Q: The target is a bacterial GIY-YIG domain-containing protein.

Target sequence: MWYVYVLISEMDGRRYIGCSGDLQRRMREHEDGMVASTRARRPLKLIHTEQFGSRIDAMKREKFFKTGKGREFLKLSGF

Starting nanobody sequence: QVQLVESGGGLVQAGGSLRLSCAASGFTVSKNLMYWYRQAPGKEREWVAAIARKGNATEYADSVKGRFTISRDNAKNTVYLQMNSLKPEDTAVYYCYVFLGRPYWGQGTQVTVSA

Here is the predicted structure of the unmutated complex.
Amino acid sequence: MWYVYVLISEMDGRRYIGCSGDLQRRMREHEDGMVASTRARRPLKLIHTEQFGSRIDAMKREKFFKTGKGREFLKLSGF
Amino acid sequence: QVQLVESGGGLVQAGGSLRLSCAASGFTVSKNLMYWYRQAPGKEREWVAAIARKGNATEYADSVKGRFTISRDNAKNTVYLQMNSLKPEDTAVYYCYVFLGRPYWGQGTQVTVSA
Repeated sequence: MWYVYVLISEMDGRRYIGCSGDLQRRMREHEDGMVASTRARRPLKLIHTEQFGSRIDAMKREKFFKTGKGREFLKLSGF
Repeated sequence: QVQLVESGGGLVQAGGSLRLSCAASGFTVSKNLMYWYRQAPGKEREWVAAIARKGNATEYADSVKGRFTISRDNAKNTVYLQMNSLKPEDTAVYYCYVFLGRPYWGQGTQVTVSA
């Protein structure tokens, strides 16, 4: 099971989008400062997930959410 | 208590139509990003359609674009999936989904499309 997830940084109020095959481990890695791109932006809160049966589909969805259209869709959903 | 209850599934011939309903309680549908997922026999659960909190913004999986329409009725706190031009590969259990601090799923409704 693969996940696309959205975090919100309580430091800067901005979102972070990622994907993982092990969501709990990945959330612990973010929380523990093991992810360079979010280390300085902690604390982080998980605010959304989508589930996928394959890594490829999760990666495609993550890429979409990083486009202008995907960012707008998230903004219209409160993210 | 958050609850999602799907209904409207059934047996339909290829080319037919069905409308699924997801009655929500314990939260407000119009204030949340809402989804339909499906799970075919022997496959993982897959995303089908989503409707954003604001506006008419919707997104669809490629396999259903042009055939399925997600919508909602805020007065009834209900999300719909209008499924047209149904194909045997659309056969699945269909689930309503929302994230409210954690994932919430309905129990699902079976859709069976015969050749």

All structures and binding effects here are predictions rather than measurements, and they may be mistaken.

With each chain numbered sequentially, what does Thr58Phe in the nanobody's CDR2 do?

A: Predicted binding is essentially unchanged, so the starting design stays. Threonine only grazes the target's Phe73, and the larger phenylalanine ring does no more.

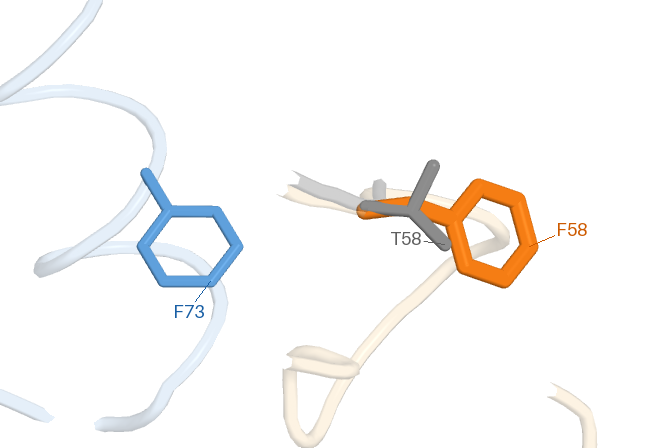
Thr58Phe beside target Phe73, with the old side chain in gray, the new one in orange and the target in blue. Throughout, dashed lines are the polar contacts of just the one model drawn; the description keeps to bonds found in a majority of the models.

Q: What about Phe99Asn in CDR3?

A: It is predicted to weaken binding greatly and is dropped. The phenylalanine lies against a target strand, covering Leu46, Ile47, His48 and Thr49. With asparagine, the nanobody cannot be placed reliably, perhaps because a small polar amide cannot replace that broad nonpolar surface.

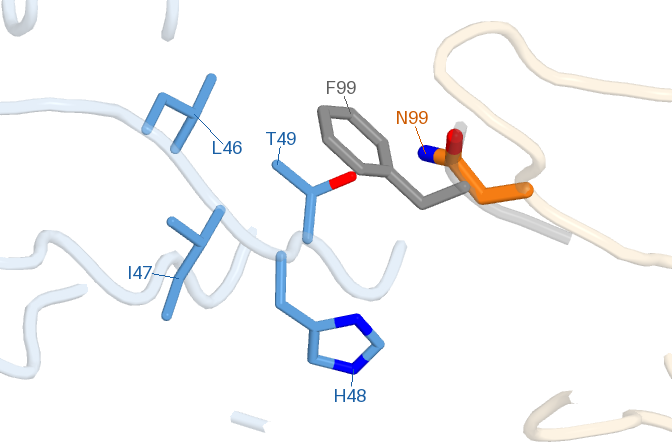
Phe99Asn with target Leu46, Ile47, His48 and Thr49.

Q: How does Pro103Arg, also in CDR3, fare?

A: Predicted binding is weaker, so proline stays. Proline has only marginal contact with target Thr49, whereas arginine hydrogen-bonds to target Tyr3 and Gln51 and rests against Tyr3. These added contacts do not explain the loss.

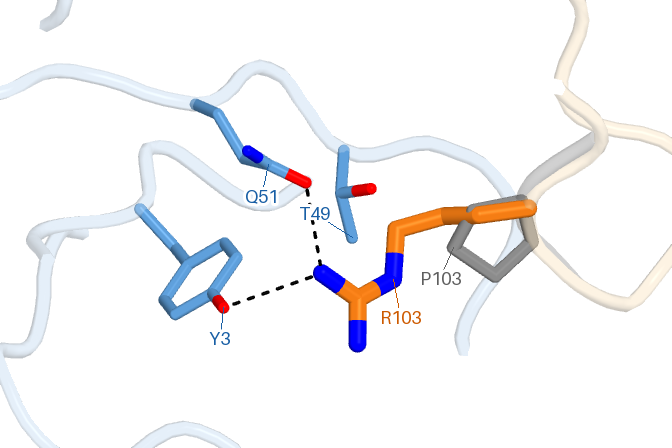
Pro103Arg with target Tyr3, Thr49 and Gln51.

Q: What happens with Tyr35Ser in CDR1?

A: It is predicted to stabilize the complex, and this variant becomes the best design so far. Tyrosine presses against target His48 and Glu50 and hydrogen-bonds to both, while serine has no lasting contact with the target. One reading is that the bulky ring fits awkwardly and costs more than its hydrogen bonds return.

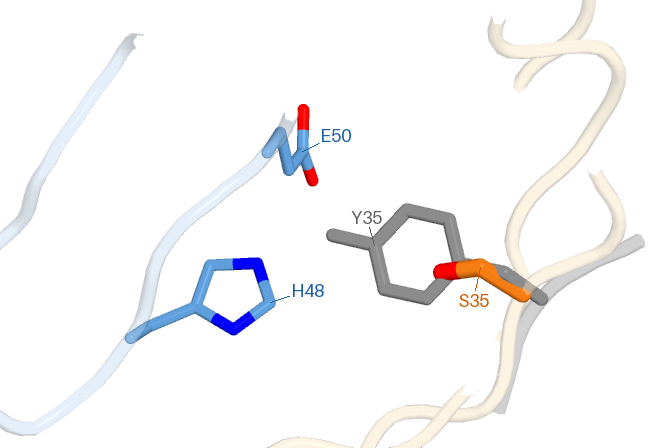
Tyr35Ser with target His48 and Glu50.

Q: With Ser35 in place, what comes of pairing Leu33Thr in CDR1 with Ala52Leu in CDR2?

A: The pair is predicted to destabilize the complex severely, and neither mutation is kept. The nanobody's Leu33 nestles among target His48, Phe73, Ser77 and Phe79, and its Ala52 meets Phe73 and Leu76 on a target helix. The variant has no dependable binding geometry. Threonine may underfill one site while leucine crowds the other, but their effects cannot be separated here.

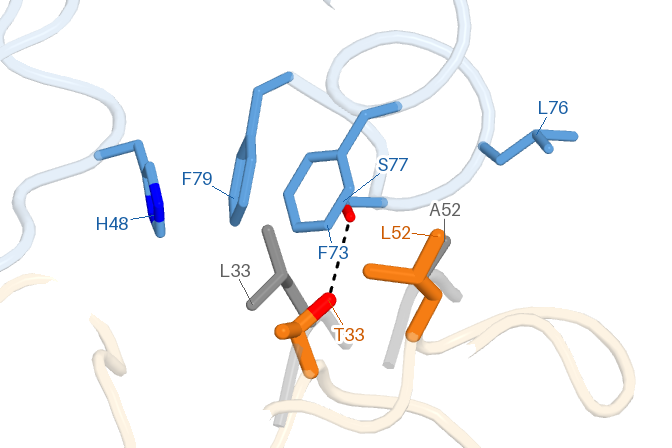
Leu33Thr and Ala52Leu with target His48, Phe73, Leu76, Ser77 and Phe79.

Q: And Ala52Asp on its own?

A: Predicted binding is much weaker, so alanine stays. Aspartate still touches target Phe73 and Leu76, but the backbone hydrogen bond between nanobody Lys54 and target Leu76 disappears. A carboxylate is costly to bury against nonpolar side chains, and its extra bulk may also nudge the loop away from the helix.

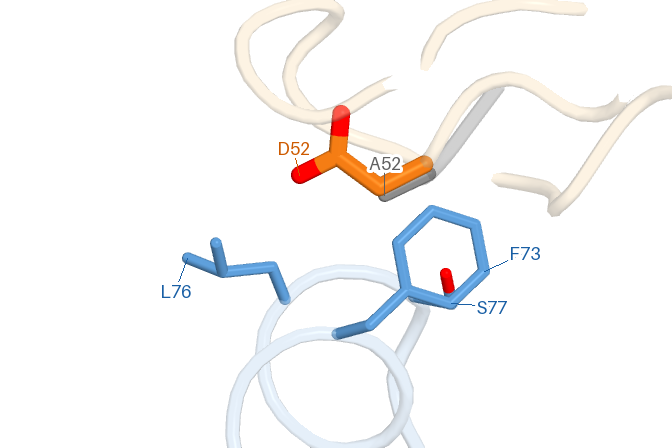
Ala52Asp with target Phe73, Leu76 and Ser77.

Q: What does Leu33Phe do in CDR1?

A: It is predicted to weaken binding sharply and is set aside. Phenylalanine reaches the same target residues as leucine: His48, Phe73, Ser77 and Phe79. However, nanobody Arg53 loses its backbone hydrogen bond to target Leu76, suggesting that the larger ring changes how the neighboring CDR2 sits.

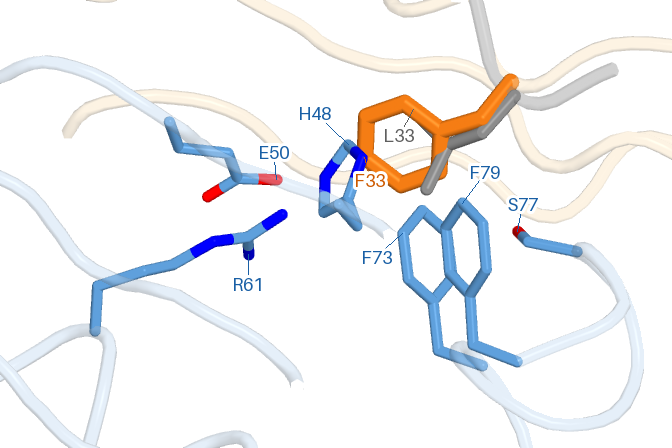
Leu33Phe with target His48, Glu50, Arg61, Phe73, Ser77 and Phe79.

Q: How about Leu33Ile?

A: Predicted binding is again much weaker, and leucine remains. Isoleucine keeps the same target neighbors, yet the backbone bond from nanobody Arg53 to target Leu76 is lost here too. Isoleucine matches leucine in size but branches closer to the backbone, so this site appears to select for shape as well as nonpolar character.

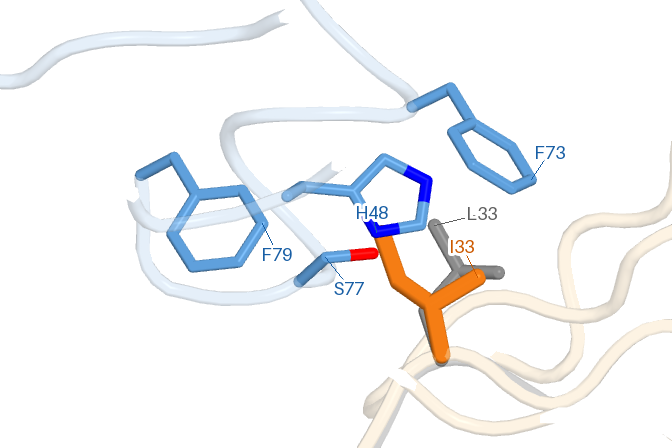
Leu33Ile with target His48, Phe73, Ser77 and Phe79.

Q: What is the effect of Glu59Leu in CDR2?

A: It is predicted to leave binding about the same and is not carried forward. Either side chain leans on target Phe64 and Phe73. Elsewhere, nanobody Trp47 loses contact with target Phe52, and nanobody Asp62 loses a salt bridge to target Lys60. Leucine may suit the aromatic neighbors just well enough to offset those losses.

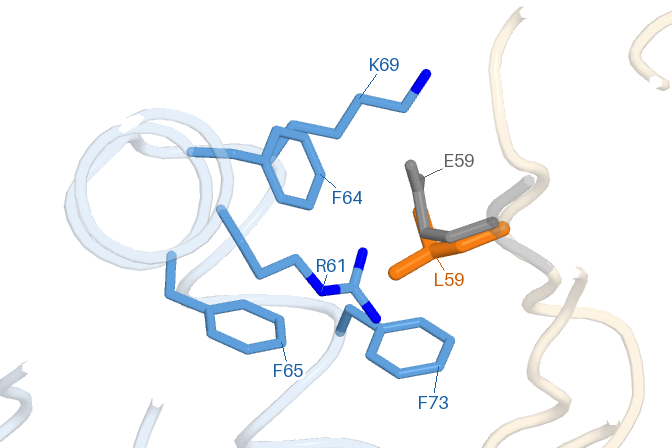
Glu59Leu with target Arg61, Phe64, Phe65, Lys69 and Phe73.

Q: What about Ala52Pro in CDR2 together with Phe99Asp in CDR3?

A: This variant is predicted to destabilize the complex greatly and is discarded. The original residues touch the target's helix at Phe73 and Leu76 and its strand from Leu46 to Thr49, but no trustworthy arrangement emerges for their replacements. Proline could distort CDR2, and aspartate puts a charge where an aromatic ring fits. Either or both could be responsible.

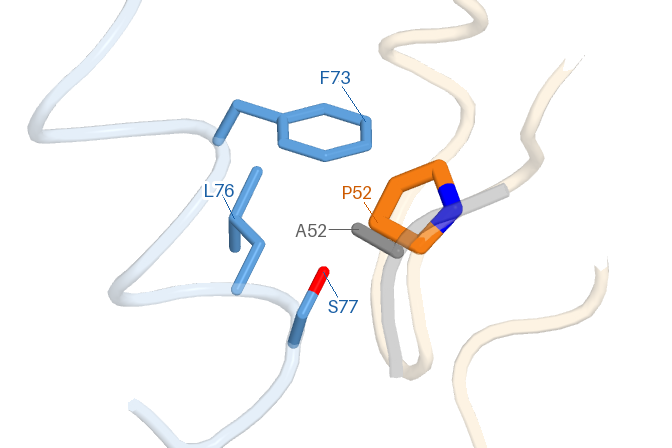
Ala52Pro with target Phe73, Leu76 and Ser77.

Q: How do Ala52Arg and Lys54Phe, both in CDR2, fare together?

A: Predicted binding is far weaker, so neither is kept. In the best design so far, Ala52 sits against target Phe73 and Leu76, while Lys54 touches Leu76 and bonds to its backbone. The variant's position on the target is too uncertain to assign contacts. Arginine may be too large for alanine's place, though the phenylalanine could also contribute.

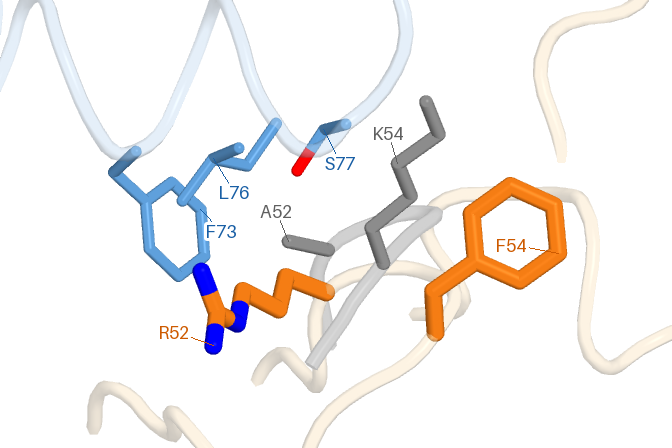
Ala52Arg and Lys54Phe with target Phe73, Leu76 and Ser77.

Q: And Ala52Lys alone?

A: It is predicted to weaken binding drastically, and alanine is retained. Alanine's fit against target Phe73 and Leu76 gives way to a complex that cannot be modelled reliably. Since both charges fare poorly, as does every pair that replaces this alanine, the site probably needs a small, uncharged side chain.

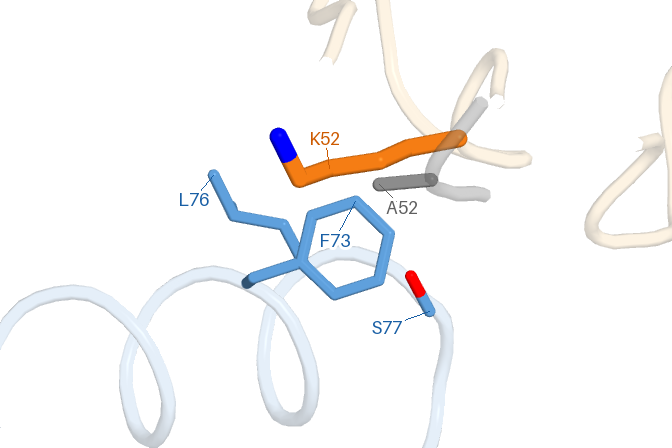
Ala52Lys with target Phe73, Leu76 and Ser77.

Q: What comes of combining Ile51Gln and Lys54Arg in CDR2?

A: The pair is predicted to strengthen binding, and both join Ser35 in the best design so far. At nanobody position 51, glutamine only brushes target Phe73, as isoleucine does. Arg54 preserves lysine's positive charge, its contact with target Leu76 and the backbone hydrogen bond there. The unchanged contacts do not explain the gain, and neither mutation can be credited alone.

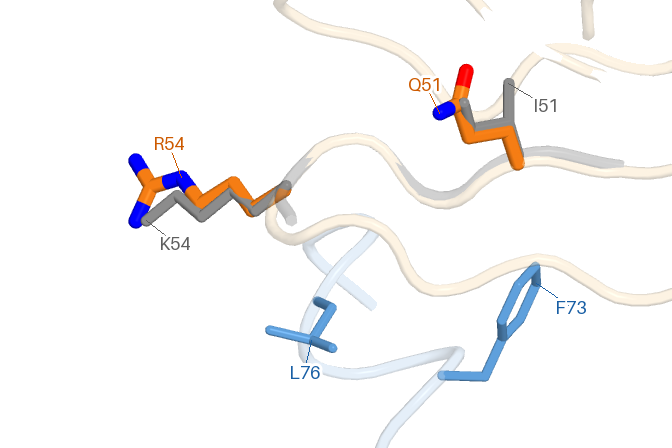
Ile51Gln and Lys54Arg with target Phe73 and Leu76.

Q: On that background, what does Ser35Leu in CDR1 do?

A: Predicted binding is stronger, making this variant the best design so far. Where serine makes no stable contact, leucine reaches target Glu50. The nanobody's framework residue Trp47 also gains contact with Glu50, including a hydrogen bond. Leucine plausibly fills space that serine leaves empty without the crowding that the longer, more rigid tyrosine may cause.

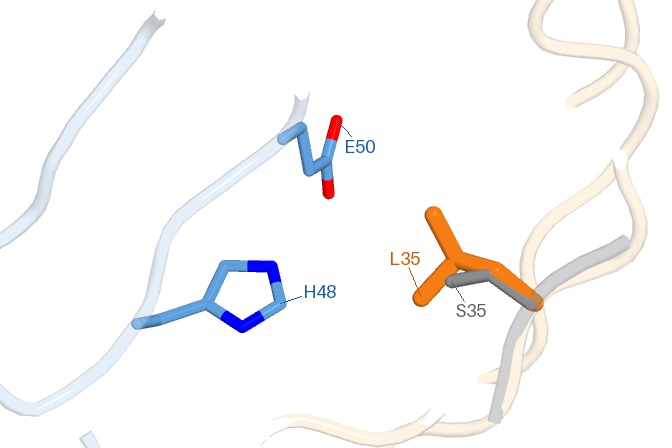
Ser35Leu with target His48 and Glu50.

Q: With Leu35 carried forward, what about Phe99Trp in CDR3?

A: It is predicted to destabilize the complex, so phenylalanine stays. Tryptophan covers the same target stretch, Leu46 to Thr49, and adds a hydrogen bond to the backbone of Ile47. The contacts alone do not account for the loss, though the larger ring may fit the strand less comfortably.

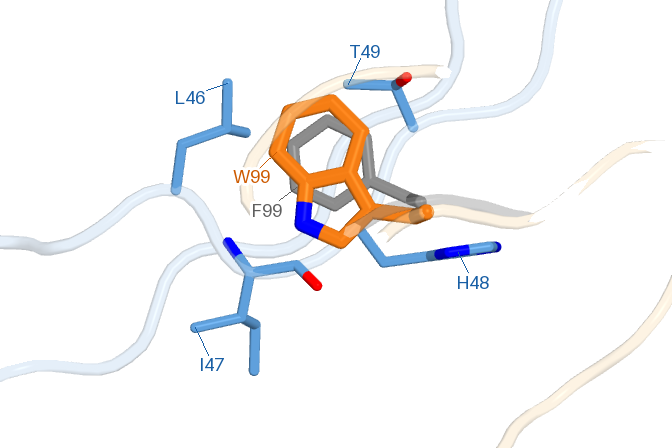
Phe99Trp with target Leu46, Ile47, His48 and Thr49.

Q: What happens when Leu33Asp in CDR1 accompanies Phe99Trp?

A: Predicted binding is much weaker, and neither mutation is adopted. Tryptophan makes the same contacts as it does alone. Aspartate touches and hydrogen-bonds to target Ser77 but gives up leucine's contacts with His48, Phe73 and Phe79, and nanobody Arg53 loses its backbone bond to target Leu76. The drop exceeds that of Phe99Trp alone, which suggests that a short, charged side chain is poorly suited to this largely aromatic pocket.

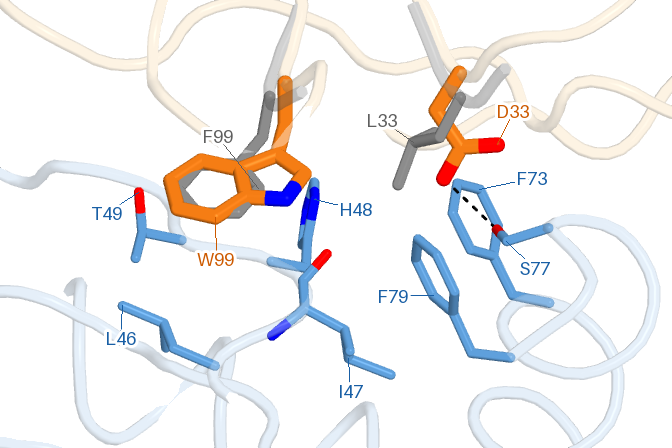
Leu33Asp and Phe99Trp with target Leu46, Ile47, His48, Thr49, Phe73, Ser77 and Phe79.

Q: Which design is best overall?

A: It is the one carrying Tyr35Leu, Ile51Gln and Lys54Arg. Its predicted binding is much stronger than the starting nanobody's, and its interface is modelled with confidence.

Final nanobody sequence: QVQLVESGGGLVQAGGSLRLSCAASGFTVSKNLMLWYRQAPGKEREWVAAQARRGNATEYADSVKGRFTISRDNAKNTVYLQMNSLKPEDTAVYYCYVFLGRPYWGQGTQVTVSA

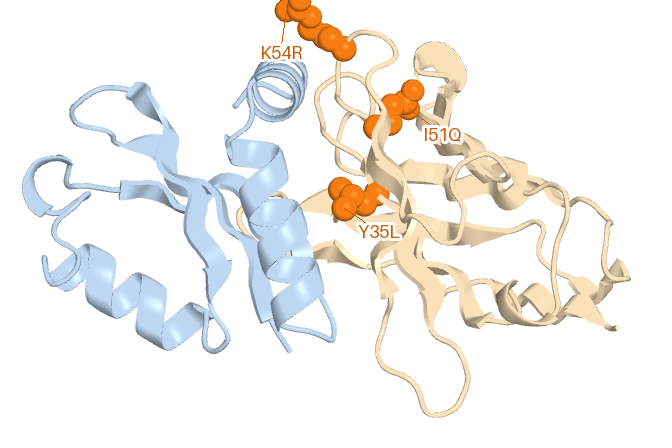
The whole final complex, with the target in pale blue, the nanobody in pale orange and the side chains that differ from the start as orange spheres.

Q: What does this target want from a binder?

A: The predictions favor a close fit to both a helix and a strand of the target. On the helix side, they favor leucine at nanobody position 33, among target His48, Phe73, Ser77 and Phe79, and a small alanine at 52. Nanobody residues 53 and 54 hold target Leu76 through backbone hydrogen bonds, and losing either bond accompanies much weaker predicted binding. Glutamine at 51 and arginine at 54 are favored as a pair, while positions 58 and 59 tolerate the nonpolar replacements tried.

Along the strand, the predictions favor phenylalanine at nanobody position 99 and a medium-sized leucine at 35. The nanobody's Tyr37, Trp47 and Tyr97 hydrogen-bond to target Gln51, Glu50 and Thr49, respectively, though no variant tests them.

The predictions argue against charge or bulk at 52, a different shape or a charge at 33, and a small polar side chain or a larger ring at 99. They also caution against choosing a side chain just for its hydrogen bonds: tyrosine at 35, tryptophan at 99 and arginine at 103 all make them, yet each gives weaker predicted binding than an alternative that does not.